# Designing a nanobody against a PilZ domain-containing protein

Target, a PilZ domain-containing protein from Bradyrhizobium: MVILPDRRKSARNPSLDDALIRFDDLSLCCVVRDITEDGAALWADQHSELPDRFTLIIPPSKTCLCSVVWRKGGWVGVKFVTE

Starting nanobody, numbered sequentially along the chain: DVQLVESGGGLVQAGGSLRLSCAASGFTFGDYYMYWGRQAPGKGREWVSGISSSGDKTAYASSVKGRFTISRDNAKNTLYLQMNNLKPEDTALYYCVKDENDEGISYWERPPIFYWGQGTQVTVSS

Folding the sequences together gives this model.
Amino acid sequence: MVILPDRRKSARNPSLDDALIRFDDLSLCCVVRDITEDGAALWADQHSELPDRFTLIIPPSKTCLCSVVWRKGGWVGVKFVTE
Amino acid sequence: DVQLVESGGGLVQAGGSLRLSCAASGFTFGDYYMYWGRQAPGKGREWVSGISSSGDKTAYASSVKGRFTISRDNAKNTLYLQMNNLKPEDTALYYCVKDENDEGISYWERPPIFYWGQGTQVTVSS
Repeated sequence: MVILPDRRKSARNPSLDDALIRFDDLSLCCVVRDITEDGAALWADQHSELPDRFTLIIPPSKTCLCSVVWRKGGWVGVKFVTE
Repeated sequence: DVQLVESGGGLVQAGGSLRLSCAASGFTFGDYYMYWGRQAPGKGREWVSGISSSGDKTAYASSVKGRFTISRDNAKNTLYLQMNNLKPEDTALYYCVKDENDEGISYWERPPIFYWGQGTQVTVSS
């Protein structure tokens, strides 16, 4: 179980960092709005074409396997998975 | 009460420029990420641009990159969108947008609630 003392799960420590989504030999640009050890909120222009699972590449070299939790208005929330 | 009041819209020829403003009140403006959204006739709302609370980071939809610039003045509680090289497809109602900072929850678990202003109309003639 992840315990997050002193942490407000809020937008006060967010980012607007460029990242890359990969699935099915496709790559899409996105923006990381909020990221924790457990997941991220992403802004993706073409989010309606995203599968429920994809790879997120955060420069310079961070790679995360993602499972979609929610989709709304150009945004997606993802949980990081270990598979 | 959160209030977001957009202004600066109008009718402009293709290739022209407009600068939108959003006067914000009812919250601590400098603590929040802010956004511009738009809704073209017969289409859904789309995100246009976003800016960090300090203004040091910005993001743009691919359709407006290189033409639009988001900025903010935290001393004046004002958000701006400079729109250059306007195209007919930029015709839309443009909204100032604030997220709701729901303390204690991560955005990956559920979407934030966004507050949208009333909008200012931008019409680009060919």

Nothing here was measured: all structures and effects on binding are computational predictions.

## CDR2 beside the target's Trp43

Problem: What does G50N, in the binder's CDR2, do to the starting design?

Solution: Predicted affinity falls. Gly50 only grazes the target's Leu16 and Trp43, while asparagine rests against Trp43. A polar amide may be a poor fit beside these hydrophobic residues. The starting design remains the template, the best so far on which the next design is built.

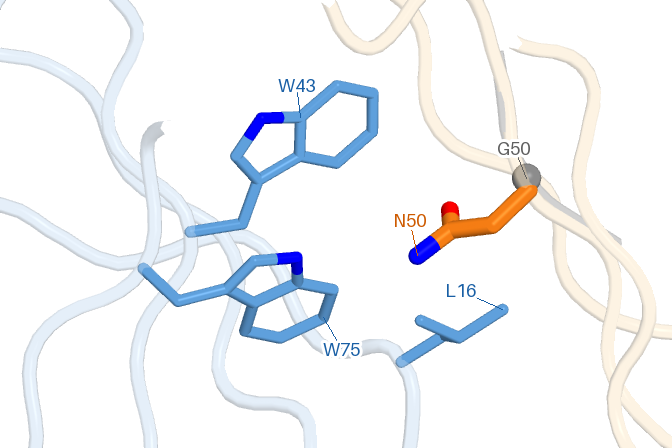
G50N near the target's Leu16, Trp43 and Trp75, with the old side chain gray, the new one orange and target residues blue. Dashes in these pictures mark polar contacts in a single prediction; a bond that most other predictions lack is treated as absent in the text.

Problem: How does A59V, in the same loop, fare?

Solution: It is a better predicted binder and becomes the template. Ala59 touches the target's Leu16, Val31 and Trp43, and valine keeps the contacts with Val31 and Trp43. It finds no new partner, so the gain plausibly comes from filling this hydrophobic patch more snugly.

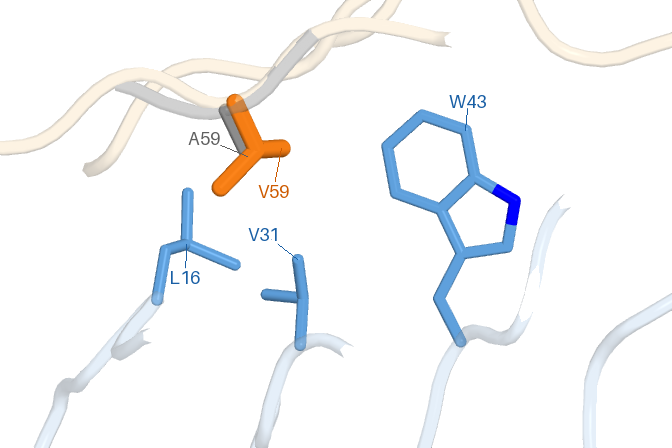
A59V with the target's Leu16, Val31 and Trp43.

## CDR3 and the target's tryptophans

Problem: What happens with Y35V/P111M/F114M?

Solution: Predicted affinity is about unchanged, so the template stays. In CDR3, Met111 takes over proline's contacts with the target's Trp70 and Lys72, and Met114 replaces phenylalanine against its Trp75. In CDR1, position 35 trades the target's Trp75 for Trp43. The binder's Lys65 also gains a salt bridge to target Asp18. These nonpolar replacements seem tolerable together, though gains and losses could be cancelling.

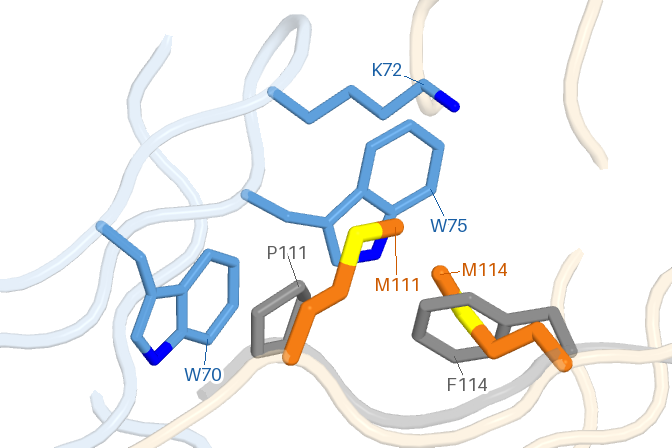
P111M and F114M with the target's Trp70, Lys72 and Trp75.

Problem: How does the CDR3 mutation I105T compare with the template?

Solution: It underperforms in silico and is dropped. Ile105 lightly brushes the target's Arg12. Threonine bonds to that arginine through its backbone, but the binder's neighbouring Ser106 loses its hydrogen bond to target Asp34. A smaller, polar residue may seat the loop less well.

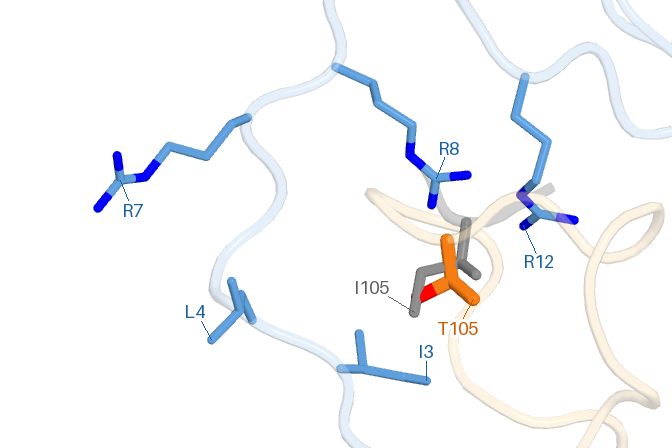
I105T with the target's Ile3, Leu4, Arg7, Arg8 and Arg12.

Problem: What follows from P111R?

Solution: Predicted affinity falls sharply, and the mutation is discarded. Pro111 lies against the target's Trp70 and Lys72. With arginine there is no reliable model of the complex, so its contacts are unknown. Because methionine was tolerated in an earlier combination, a positive charge beside that lysine is a likelier cause than the loss of proline's rigidity.

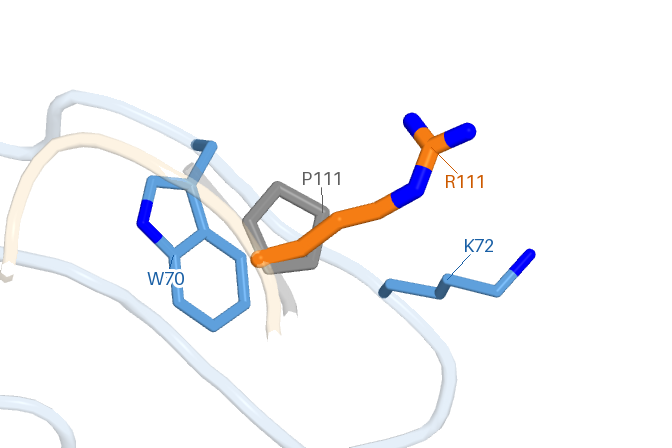
P111R with the target's Trp70 and Lys72.

## CDR2 and CDR3 across the binding face

Problem: What is the effect of S52R/K57S/G104N?

Solution: This design outperforms the template in silico and replaces it. In CDR2, Ser52 hardly reaches the target's Leu16, whereas arginine hydrogen-bonds to the backbone of target Ser15. Ser57 gives up lysine's salt bridge to target Asp17 and bonds to the Leu16 backbone instead. In CDR3, Asn104 has no lasting contact, but the binder's Ile105 backbone now bonds to target Arg33. Gripping the target's main chain may explain the gain, though no mutation is tested alone here.

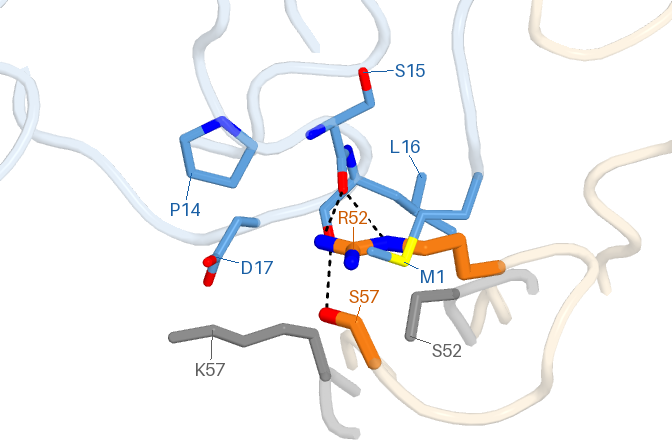
K57S and S52R with the target's Met1, Pro14, Ser15, Leu16 and Asp17.

Problem: Where does V59I/N104T/S106K lead?

Solution: It gives a far poorer predicted binder, and the template stands. Ile59 keeps the target's Val31 and Trp43 but loses Leu16 and Asp17, both touched by valine in this template. Lys106 leans on target Asp34 and Thr36 without serine's hydrogen bond to Asp34, and Thr104 stays unengaged. The binder shifts, breaking the bonds from its Arg52 and Ser57 to the target backbone. Extra bulk at 59 or 106 could be responsible.

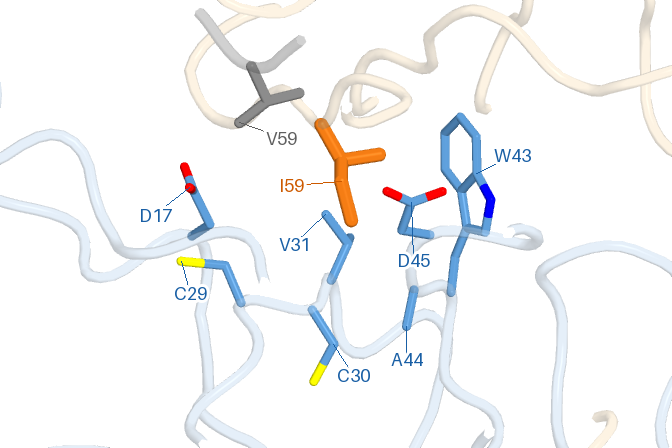
V59I with the target's Asp17, Cys29, Cys30, Val31, Trp43, Ala44 and Asp45.

Problem: What comes of Y33N/E103Y/Y107E?

Solution: Predicted affinity drops steeply, and none of these mutations is kept. The binder's Tyr33 hydrogen-bonds to target Ser15 and covers Leu16 and Arg33, whereas asparagine makes only faint contact. Position 103 remains marginal. Glu107 keeps tyrosine's backbone bonds and forms a salt bridge with target Arg33, but brings negative charge close to target Asp34. The binder's Arg52, Ile105 and Ser106 also lose hydrogen bonds. The new salt bridge apparently cannot offset the repulsion and lost aromatic surface.

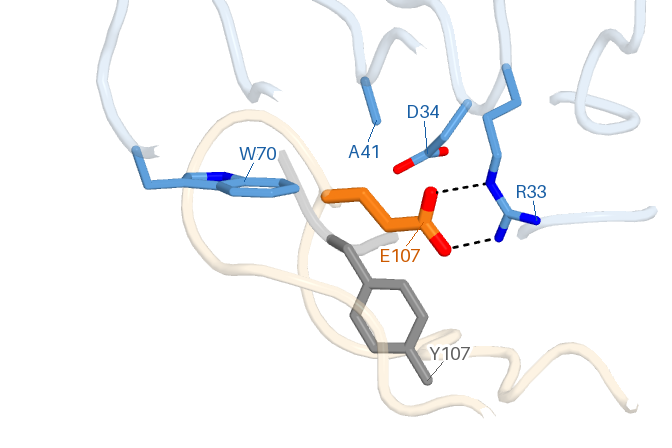
Y107E with the target's Arg33, Asp34, Ala41 and Trp70.

## CDR3 and the target's basic residues

Problem: How does the complex respond to F114E?

Solution: The design underperforms in silico and is set aside. Phe114 rests on the target's Trp75, while glutamate pairs with its Lys72. The binder moves, and its Trp47 and Arg52 lose bonds to the target backbone. An exposed salt bridge is probably worth less than nonpolar cover for the tryptophan, which methionine could still provide.

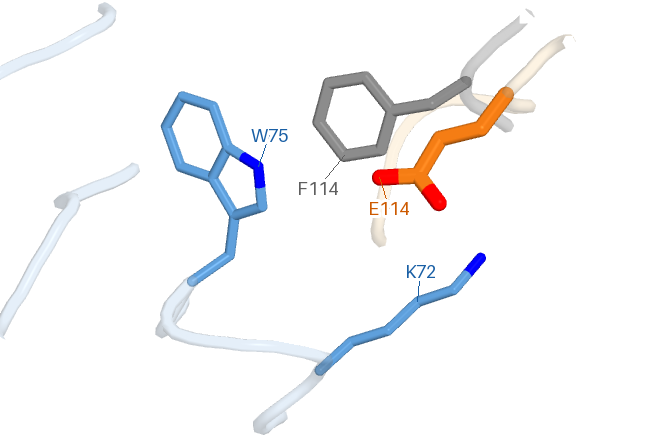
F114E with the target's Lys72 and Trp75.

Problem: What does S54F/D102S/E103D do?

Solution: It is a much poorer predicted binder, so the template is retained. Position 54 in CDR2 has no stable contact before or after. The backbone bond from Asp102 to target Arg33 disappears with serine, while position 103 exchanges a slight touch of Arg33 for a backbone bond to target Arg12. The binder's Arg52 also releases target Ser15. A rearranged CDR3 is a possible cause, but the mutations cannot be separated.

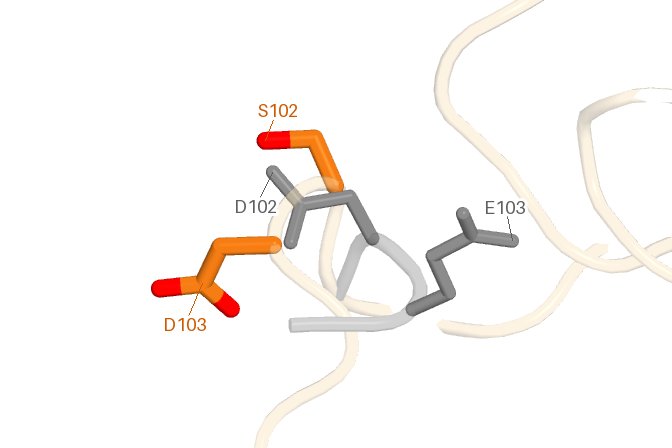
E103D and D102S, with the old binder laid onto the new pose and no target residue close enough to draw.

Problem: What happens when N104G restores the original glycine?

Solution: Predicted affinity holds about level, and the template keeps Asn104. Neither residue has a persistent target contact, and the loss of some contacts by the binder's Trp47 and Val59 has little apparent cost. This suggests that the earlier gain from S52R/K57S/G104N came mainly from the CDR2 pair.

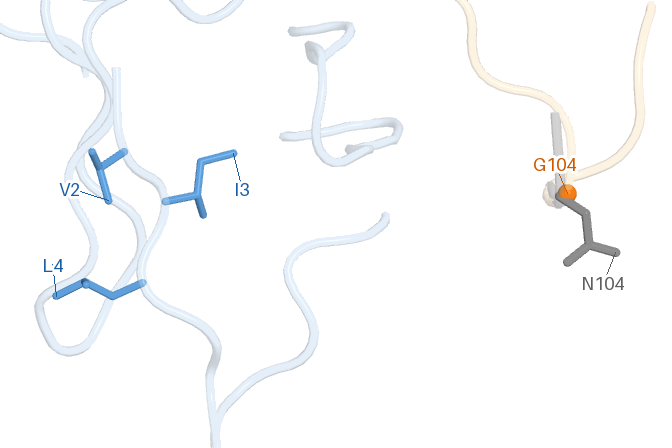
N104G with the target's Val2, Ile3 and Leu4.

Problem: How does Y33H/S106H/R110F fare?

Solution: This is a poorer predicted binder and goes no further. His33 touches the target's Pro14 and Leu16 but lacks tyrosine's bond to Ser15 and contact with Arg33. His106 forfeits serine's bond to target Asp34, and position 110 only skims target Trp70 either way. The backbones of the binder's Ile105 and Tyr107 also let go of target Arg33 and Asp34, respectively, which suggests a looser hold on this strand.

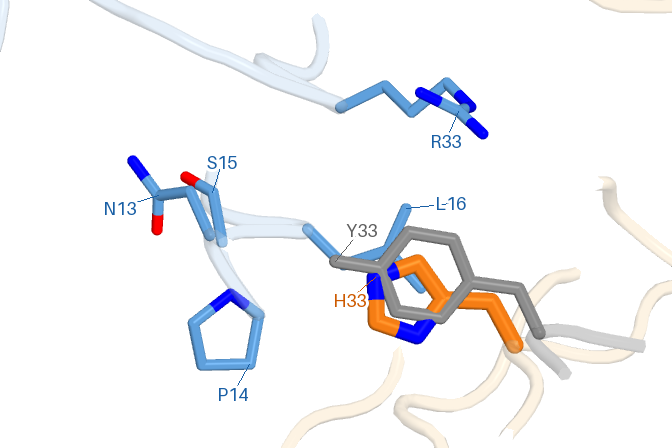
Y33H with the target's Asn13, Pro14, Ser15, Leu16 and Arg33.

Problem: What results from D99W/E103P/F114Y?

Solution: The design badly underperforms in silico and is not carried forward. Trp99 lies against the target's Arg33 and Ala41, but aspartate's salt bridge to Arg33 is gone. Pro103 has no regular partner, and Tyr114 contacts target Lys72 in place of Trp75. The binder also changes position. The lost charge pair, a stiffened loop and the lost tryptophan contact could each contribute.

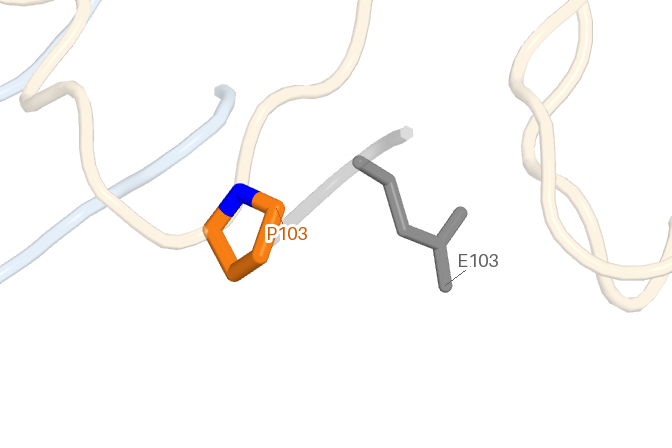
E103P, with the old binder laid onto the new pose and no target residue near enough to show.

Problem: What does I105D change?

Solution: Predicted affinity declines, so isoleucine stays. Both residues bond to target Arg33 through their backbone, and the binder's Trp108 even gains contact with target Val78. The contacts therefore do not explain the loss. Since threonine also fared worse, position 105 may prefer a larger nonpolar side chain.

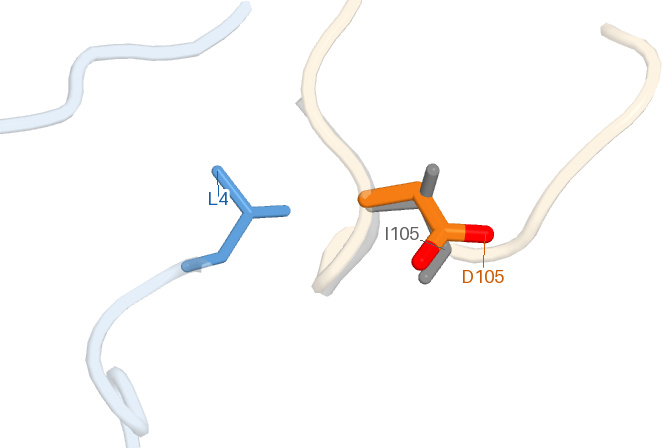
I105D with the target's Leu4.

Problem: How does S57K/D99N/S106N compare?

Solution: It falls far short of the template in silico and is discarded. Lys57 recovers the salt bridge to target Asp17 at the expense of serine's bond to the Leu16 backbone. Neutral Asn99 scarcely touches target Arg33, and Asn106 lacks serine's bond to target Asp34. The binder's Ile105 loses its bond to Arg33 as well. Weaker anchoring at these adjacent target residues is a reasonable explanation, though no single mutation is isolated.

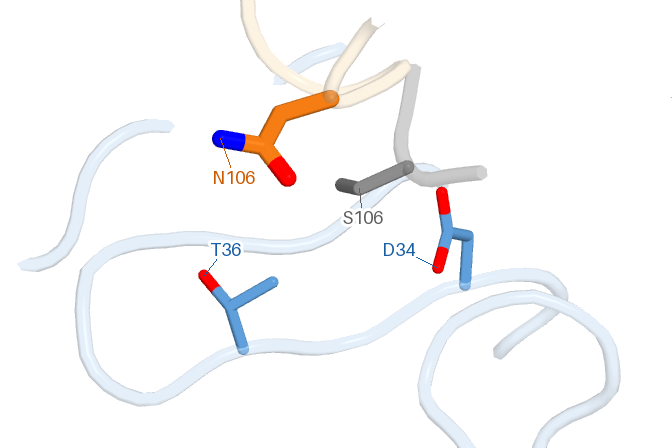
S106N with the target's Asp34 and Thr36.

Problem: What is the effect of D99E/N104G/E109D?

Solution: Predicted affinity rises, and this design becomes the template. Glu99 preserves the salt bridge to target Arg33, and Gly104 forms a backbone-to-backbone hydrogen bond with target Lys9. Glu109 only grazes the target's Val69 and Trp70, whereas aspartate pairs with its Arg7. The binder's Arg110 backbone also gains a bond to Trp70. N104G alone made little difference, so the gain probably needs at least one of the acidic mutations, perhaps to engage the target's basic N-terminal stretch.

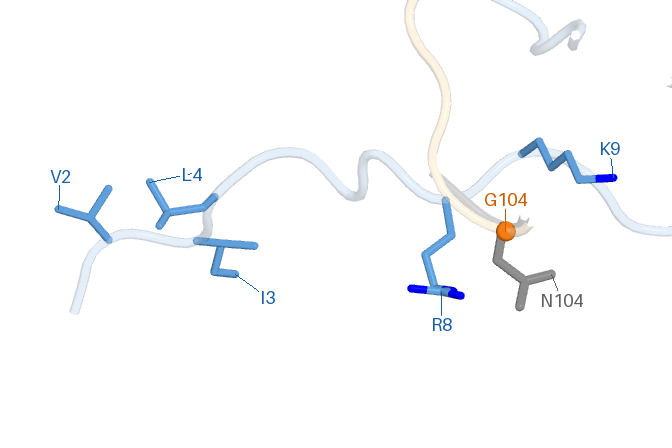
N104G with the target's Val2, Ile3, Leu4, Arg8 and Lys9.

## The whole interface

The best design overall carries S52R/K57S/A59V/D99E/E109D. It is a far better predicted binder than the starting nanobody, and its interface is modelled with confidence.

Final nanobody: DVQLVESGGGLVQAGGSLRLSCAASGFTFGDYYMYWGRQAPGKGREWVSGIRSSGDSTVYASSVKGRFTISRDNAKNTLYLQMNNLKPEDTALYYCVKEENDEGISYWDRPPIFYWGQGTQVTVSS

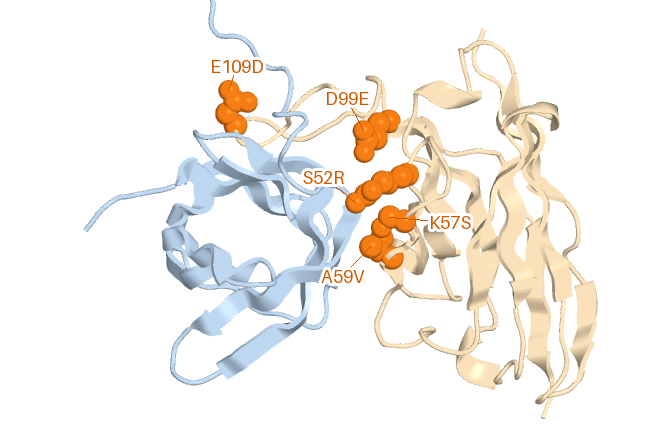
The final complex, with the target pale blue, the binder pale orange and side chains that differ from the start as orange spheres.

The predictions favor nonpolar cover for the target's tryptophans. The binder's Trp47 and Val59 meet Trp43, its Pro111 and Pro112 meet Trp70, and its Tyr35, Trp47 and Phe114 meet Trp75. The binder's Trp108, never mutated, spans target Asp38 to Ala40, Val69 and Lys79.

They also favor hydrogen bonds from the binder's Arg52 and Ser57 to the backbone of target Ser15 and Leu16, with Arg52 pairing with target Asp17 too. Around target Arg33 and Asp34, the preferred binder has an acid at 99, a small hydroxyl at 106, tyrosines at 33 and 107, and backbone bonds from Asp102, Ile105 and Tyr107. Its Gly104 and Asp109 reach target Lys9 and Arg7. Many of these preferences rest on combined mutations and are correspondingly less certain.

The single mutations give the clearest guidance on what to avoid: the predictions disfavor asparagine at binder position 50, small polar or acidic residues at 105, arginine at 111, and a salt bridge at 114 gained at the cost of nonpolar contact with the target's Trp75.